The target is a DUF6978 family protein from Lactococcus lactis.

Target sequence: MPETVYFQQLLEMIKTFQETYIELPLIRNQKRCEVISKYDENEKFVLIINRKGNKNLKNLSFLINSRTHGKRMVRLDMNGAPHDNPDGELIPTPHIHIHDEKHLDGRIAIPLENVTDKELIDELYESMLFFLDYNSIEVDGINFVQGLEV

Starting minibinder: MKSIKFYDKWENKYIFLYLDGDTFYITDEDDNIWFIAKDEEEVNEALSIFGVPKEVYEELLAQ

Backbone model:
Amino acid sequence: MPETVYFQQLLEMIKTFQETYIELPLIRNQKRCEVISKYDENEKFVLIINRKGNKNLKNLSFLINSRTHGKRMVRLDMNGAPHDNPDGELIPTPHIHIHDEKHLDGRIAIPLENVTDKELIDELYESMLFFLDYNSIEVDGINFVQGLEV
Amino acid sequence: MKSIKFYDKWENKYIFLYLDGDTFYITDEDDNIWFIAKDEEEVNEALSIFGVPKEVYEELLAQ
Repeated sequence: MPETVYFQQLLEMIKTFQETYIELPLIRNQKRCEVISKYDENEKFVLIINRKGNKNLKNLSFLINSRTHGKRMVRLDMNGAPHDNPDGELIPTPHIHIHDEKHLDGRIAIPLENVTDKELIDELYESMLFFLDYNSIEVDGINFVQGLEV
Repeated sequence: MKSIKFYDKWENKYIFLYLDGDTFYITDEDDNIWFIAKDEEEVNEALSIFGVPKEVYEELLAQ
């Protein structure tokens, strides 16, 4: 039987990659990585680094989902259309969806500037590092390989 | 390419399920891609995460 786990516990679990070399996706592609809690191998997550979009040819977004619990956790949209919050406010990208109760399971988007003092622009590597840190994913000893952009 | 519209109660918006050859993917109304699945295991994972009944996926396949 699956165990009930609070969102904050899932967010704060230290997570590790299962590979030491991670190839970042080229433009219009997606990279899917499995990460696992460092101290509980039963807690498994899927990290998605996405540059693919049907209409947005320079899409950049990051997602993490709990595989073990079948639950969405966090999505960071670096560009694209603004989000309509329940209060009627239009939240431009970059913005973040946090799938906890406080944010109505992702219904509320938060401007990225409200969760970090860094001026993250629409750039793959630095945005990824923020997202990994936000989700407690260790990067020590991991070599991220960037492809050539043309 | 085949598509079907599905109401996502979590974000209170419609999402679109696409099947393009062997590739299944999900977008929101603003064409942001939420998930890409290349095999049946990954499709089943997506259905679970996004709360999509298997009958909706089967309807997509049957188009």

All structures and shifts in binding described here were computed, and none was checked by experiment.

In the first round, aspartate in place of Glu11 made for a worse predicted binder. From its loop, Glu11 had formed a salt bridge with the target's Arg75, hydrogen-bonded to His99 and rested against Gly106. The variant could not be reliably placed on the target. Aspartate keeps the charge but is shorter, so reach probably mattered. The starting design remained the current lead.

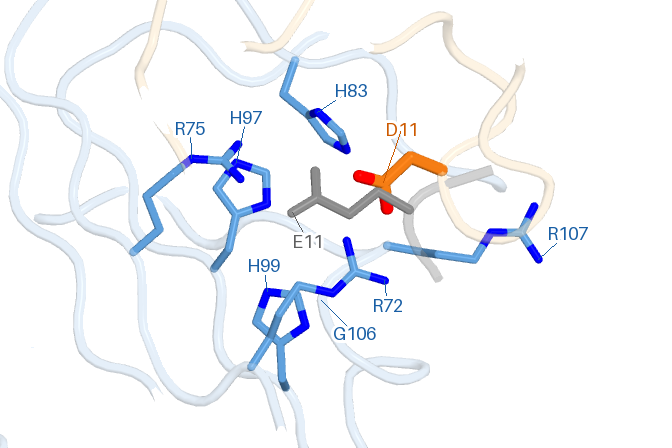
Aspartate in place of Glu11 near the target's Arg75 and His99, with the old side chain gray, the new one orange and target residues blue. Each close-up shows one of several predicted models, with close polar atoms joined by dashes; only those that persist from model to model count as bonds in the text.

With methionine in place of Asp8, on the first strand, the binder was predicted to bind less tightly. No dependable complex emerged, plausibly because neutral methionine could not maintain the aspartate's salt bridge to the target's Arg72.

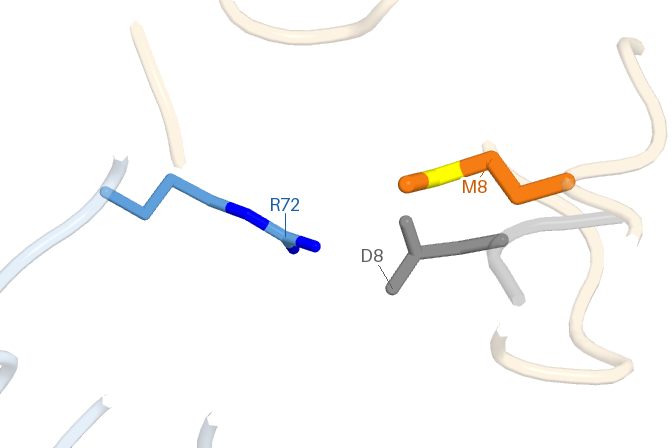
Methionine in place of Asp8, beside the target's Arg72.

When the next round put proline in place of Asp31 and tyrosine in place of Ile49, predicted binding went down. Asp31, in a loop, had hydrogen-bonded to the target's Asn54 and Lys55, while Ile49, on the first helix, had nestled against Asn65, Gly70 and Arg72. Proline restricts a backbone and tyrosine needs extra room, but the variant's position was uncertain and neither change could be singled out.

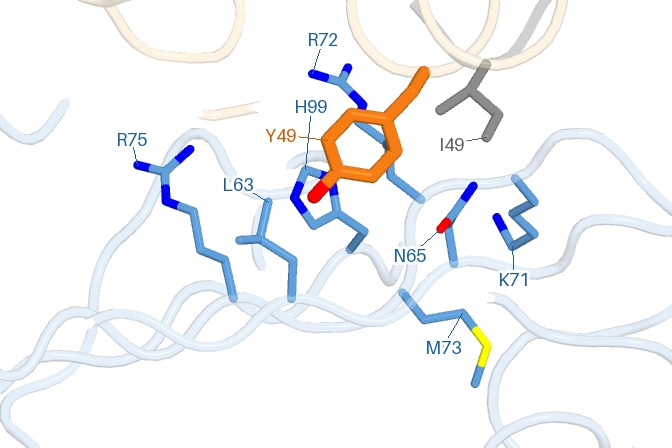
Tyrosine in place of Ile49, near the target's Asn65 and Arg72.

Glutamate in place of Lys13, paired with arginine in place of Glu42, diminished predicted binding. Lys13, on the second strand, had hydrogen-bonded to the target's His83 despite lying near the positive Arg75. Glu42, on the first helix, had formed a salt bridge with Arg32. No trustworthy model resulted. Setting arginine opposite arginine may have outweighed any relief near Arg75, though the changes were not tested separately.

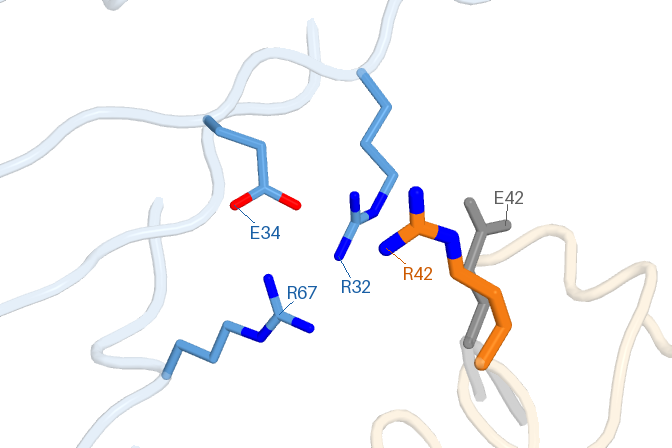
Arginine in place of Glu42, with the target's Arg32, Glu34 and Arg67.

Phenylalanine in place of Glu11 made for a worse binder in the prediction, with no convincing placement on the target. An aromatic ring offers neither a charge for the target's Arg75 nor the glutamate's hydrogen bond to His99. Together with the aspartate result, this suggested a need for both charge and length.

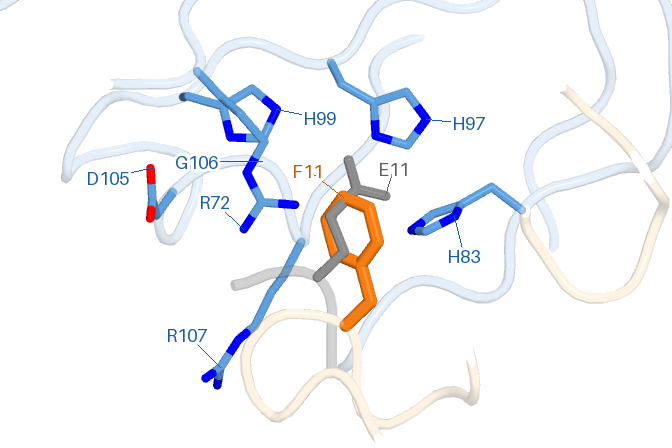
Phenylalanine in place of Glu11, near the target's His97, His99 and Gly106.

With glycine in place of Asp31 and glutamine in place of Ile33, the binder was predicted to bind far more tightly. Gly31 gave up the aspartate's hydrogen bonds and only grazed the target's Lys52, Gly53 and Asn54. In the same loop, Ile33 had leaned on Asn50 and Lys52, whereas Gln33 stayed against Lys52 and hydrogen-bonded to Gln30. The binder's Phe35 also picked up contact with the target's Val46. A suppler loop may have settled in better, but the credit belonged to the pair, and this design became the current lead.

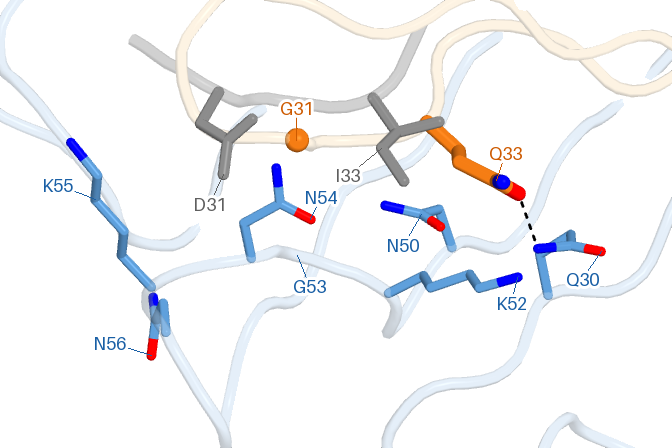
Glycine in place of Asp31 and glutamine in place of Ile33, along the target's Gln30, Asn50, Lys52 and Asn54.

When glutamate went in place of Ile36, on the fourth strand, predicted binding stayed roughly put. Isoleucine had lain against the target's Gln30 and Arg32, with a backbone hydrogen bond to the latter. Glutamate traded these for a salt bridge with Lys52. The binder's nearby loop gained hydrogen bonds while Phe35 lost touch with the target's Val46, so gains and losses seemed to cancel. The change was not kept.

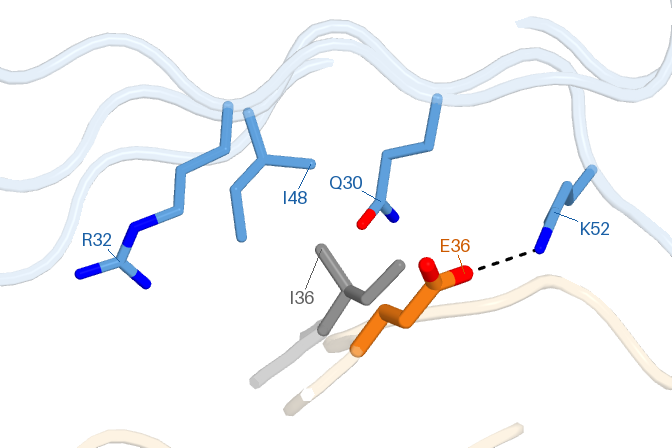
Glutamate in place of Ile36, with the target's Gln30, Arg32 and Lys52.

Alanine in place of Gly31 sharply diminished predicted binding. Where glycine had only skimmed the target, alanine pressed against its Asn54. Elsewhere, the binder's Glu11 gained contact with His97 and Phe35 lost Val46. These shifts hardly explained so large a drop; perhaps the loop needed a backbone shape that glycine adopts most easily.

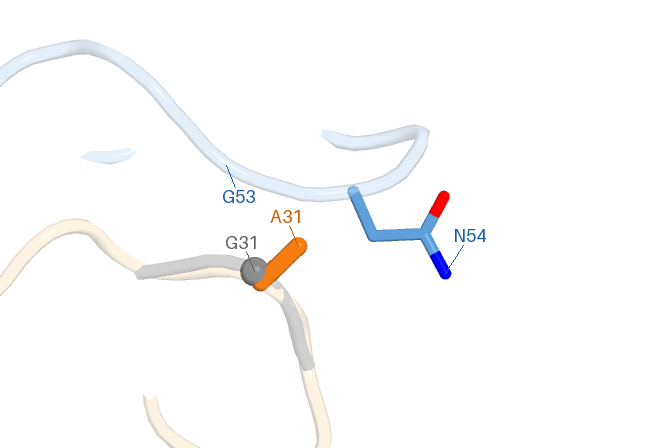
Alanine in place of Gly31, beside the target's Gly53 and Asn54.

Arginine in place of Trp34, together with glutamate in place of Phe35, made for a far worse predicted binder. On the fourth strand, Trp34 had covered the target's Leu63 and Arg75, and Phe35 had touched Val46. The variant found no reliable position. Charged side chains probably suited these nonpolar contacts poorly, although the blame could not be divided.

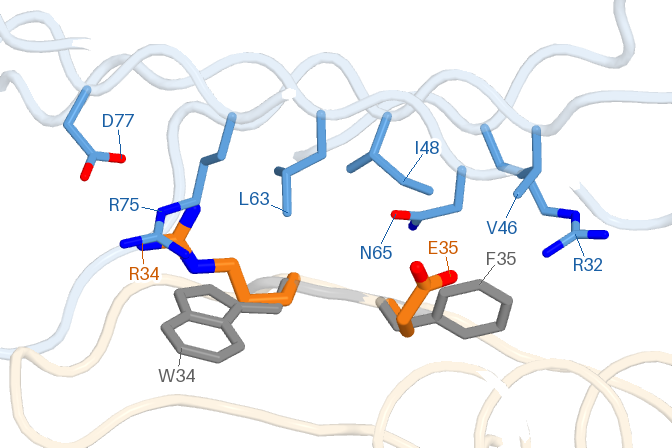
Arginine in place of Trp34 and glutamate in place of Phe35, overlaid on the earlier design's pose near the target's Val46, Leu63 and Arg75.

With asparagine in place of Glu45, the binder was expected to bind far less tightly. From the first helix, Glu45 had made salt bridges to the target's Arg32 and Arg67. Shorter, neutral asparagine cannot do that, which may be why no credible complex was found.

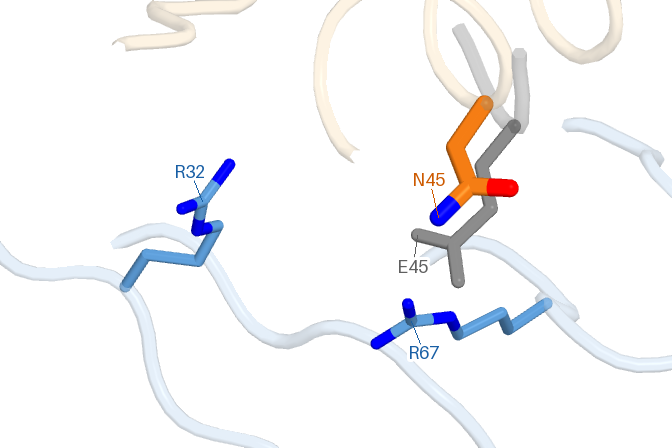
Asparagine in place of Glu45, near the target's Arg32 and Arg67.

When glutamine went in place of Phe50, also on that helix, predicted binding fell steeply and the binder's placement became uncertain. The ring had rested on the target's Arg72. Aromatic faces pair well with arginine, and a flexible, polar side chain was likely a poor substitute.

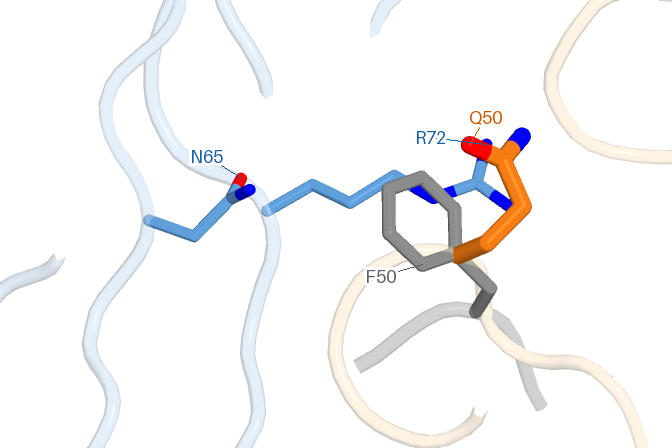
Glutamine in place of Phe50, with the target's Asn65 and Arg72.

Lysine in place of Glu11 greatly diminished predicted binding. The salt bridge to the target's Arg75 vanished, lysine found no lasting partner, and the binder sat differently on the target. Reversing the charge presumably turned attraction into repulsion.

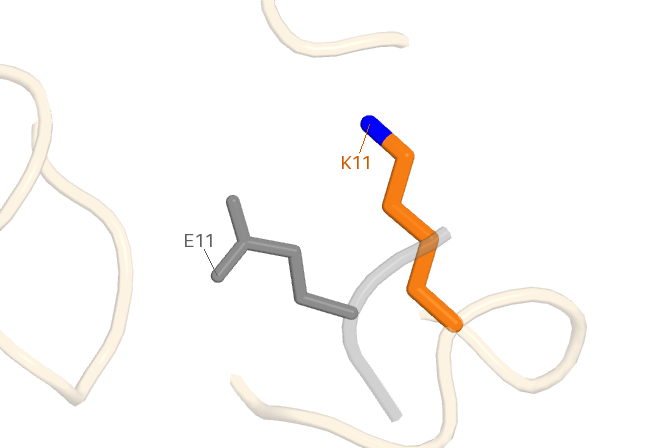
Lysine in place of Glu11, with the earlier binder overlaid on the variant's pose.

Glutamate in place of Asp8, combined with tyrosine in place of Asp30, made for a much worse predicted binder that could not be placed with confidence. Asp8 had paired with the target's Arg72, and Asp30, in the loop, had shared a backbone hydrogen bond with Asn54. A longer acid might have misaligned the salt bridge, or a bulky ring might have disturbed the loop; the round could not tell these apart.

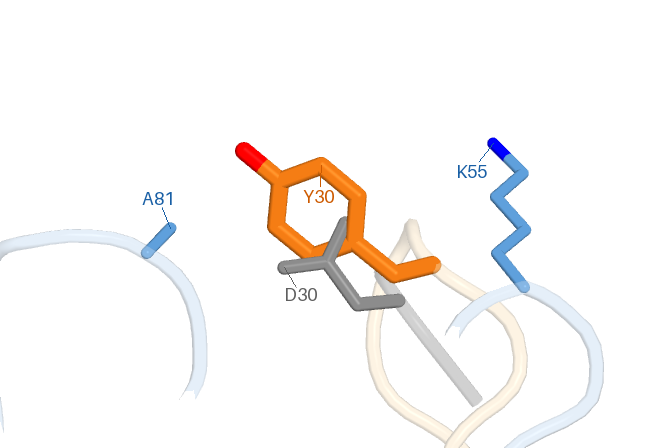
Tyrosine in place of Asp30, near the target's Lys55 and Ala81.

With valine in place of Gln33, the binder was predicted to bind more tightly. Valine gave up the glutamine's hydrogen bond to the target's Gln30 but fitted against Gln30, Asn50 and Lys52, and the binder's Asp30 added a backbone hydrogen bond to Asn54. A compact, branched side chain apparently suited this spot. This became the current lead, with Gly31 retained.

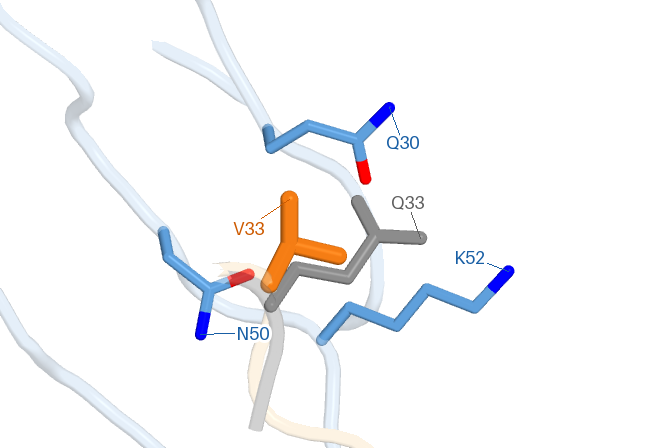
Valine in place of Gln33, among the target's Gln30, Asn50 and Lys52.

When leucine went in place of Trp34, predicted binding dropped sharply. Tryptophan had spread across the target's Leu63 and Arg75, which leucine scarcely reached, and the binder's contacts with Arg107 also shifted. Being hydrophobic was apparently not enough without the broad ring.

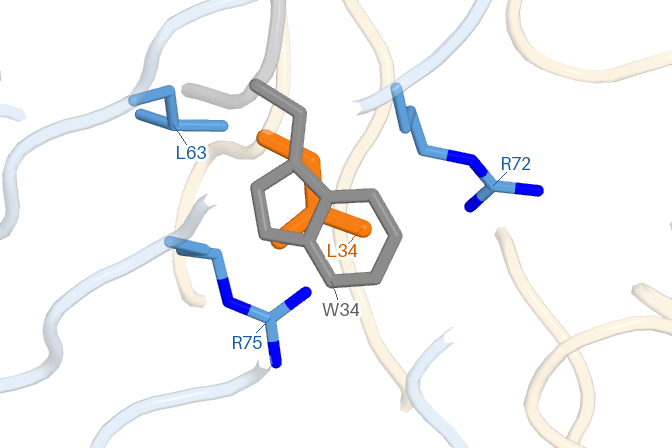
Leucine in place of Trp34, with the target's Leu63, Arg72 and Arg75.

Glutamine in place of Asp28 enhanced predicted binding. This loop aspartate had made no lasting contact, and glutamine only brushed the target's Arg75 and Asp77. Around it, the binder's Lys13 gained a hydrogen bond to His83, Tyr18 gained one to Asn54, and Glu11 met His97, while Asp30 let go of Asn54 and Phe35 of Val46. The benefit may have been indirect, perhaps from removing a negative charge near the target's Asp77. The variant became the current lead.

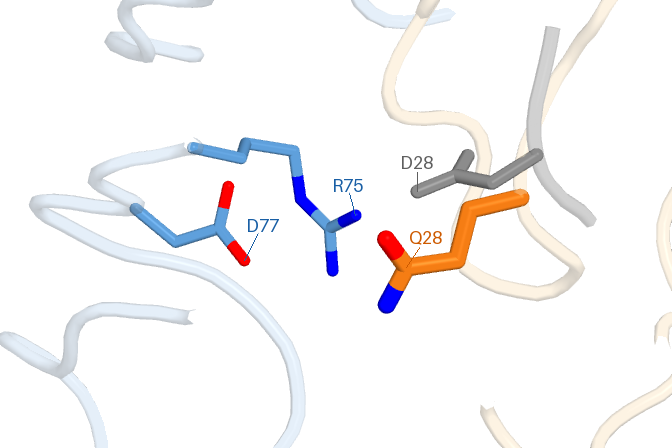
Glutamine in place of Asp28, near the target's Arg75 and Asp77.

Tyrosine in place of Trp34 made for a far worse predicted binder. Tyrosine still lay against the target's Arg75 and even hydrogen-bonded to it, but lost the contact with Leu63. As with leucine, the smaller side chain seemed unable to span both residues.

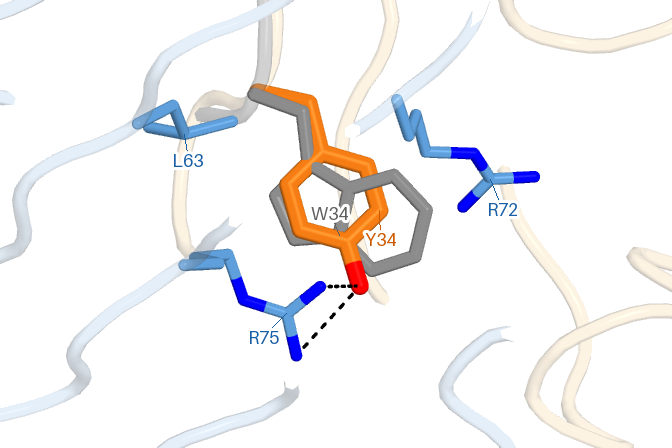
Tyrosine in place of Trp34, beside the target's Leu63 and Arg75.

The best design overall carried glutamine in place of Asp28, glycine in place of Asp31 and valine in place of Ile33. It was predicted to bind far better than the start, with a confidently modelled interface.

Final sequence: MKSIKFYDKWENKYIFLYLDGDTFYITQEDGNVWFIAKDEEEVNEALSIFGVPKEVYEELLAQ

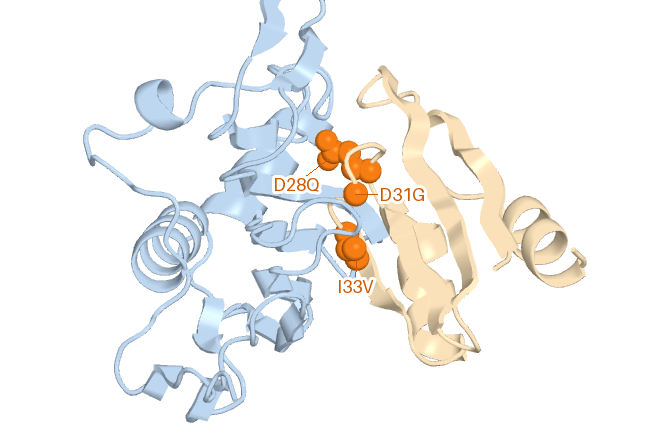
The final complex, with the target pale blue, the binder pale orange and side chains that differ from the start as orange spheres.

The predictions favored a binder that met this target's arginines with acids and aromatic rings. That meant Asp8 facing Arg72, a full-length Glu11 reaching Arg72, Arg75 and His99, and Glu45 bridging Arg32 and Arg67. It also meant tryptophan at position 34 to cover both Leu63 and Arg75, and Phe50 against Arg72. The binder's Phe35, Glu42 and Ile49 supported the interface too, but were changed only in pairs, so their needs were less certain.

In the loop running past the target's Asn50 to Lys55, the models preferred neutral glutamine at binder position 28, glycine at 31 and compact valine at 33, while position 36 accepted either isoleucine or glutamate. They argued against neutralizing the key acids, shortening or reversing Glu11, shrinking Trp34, making Phe50 polar, or adding even a methyl group to Gly31.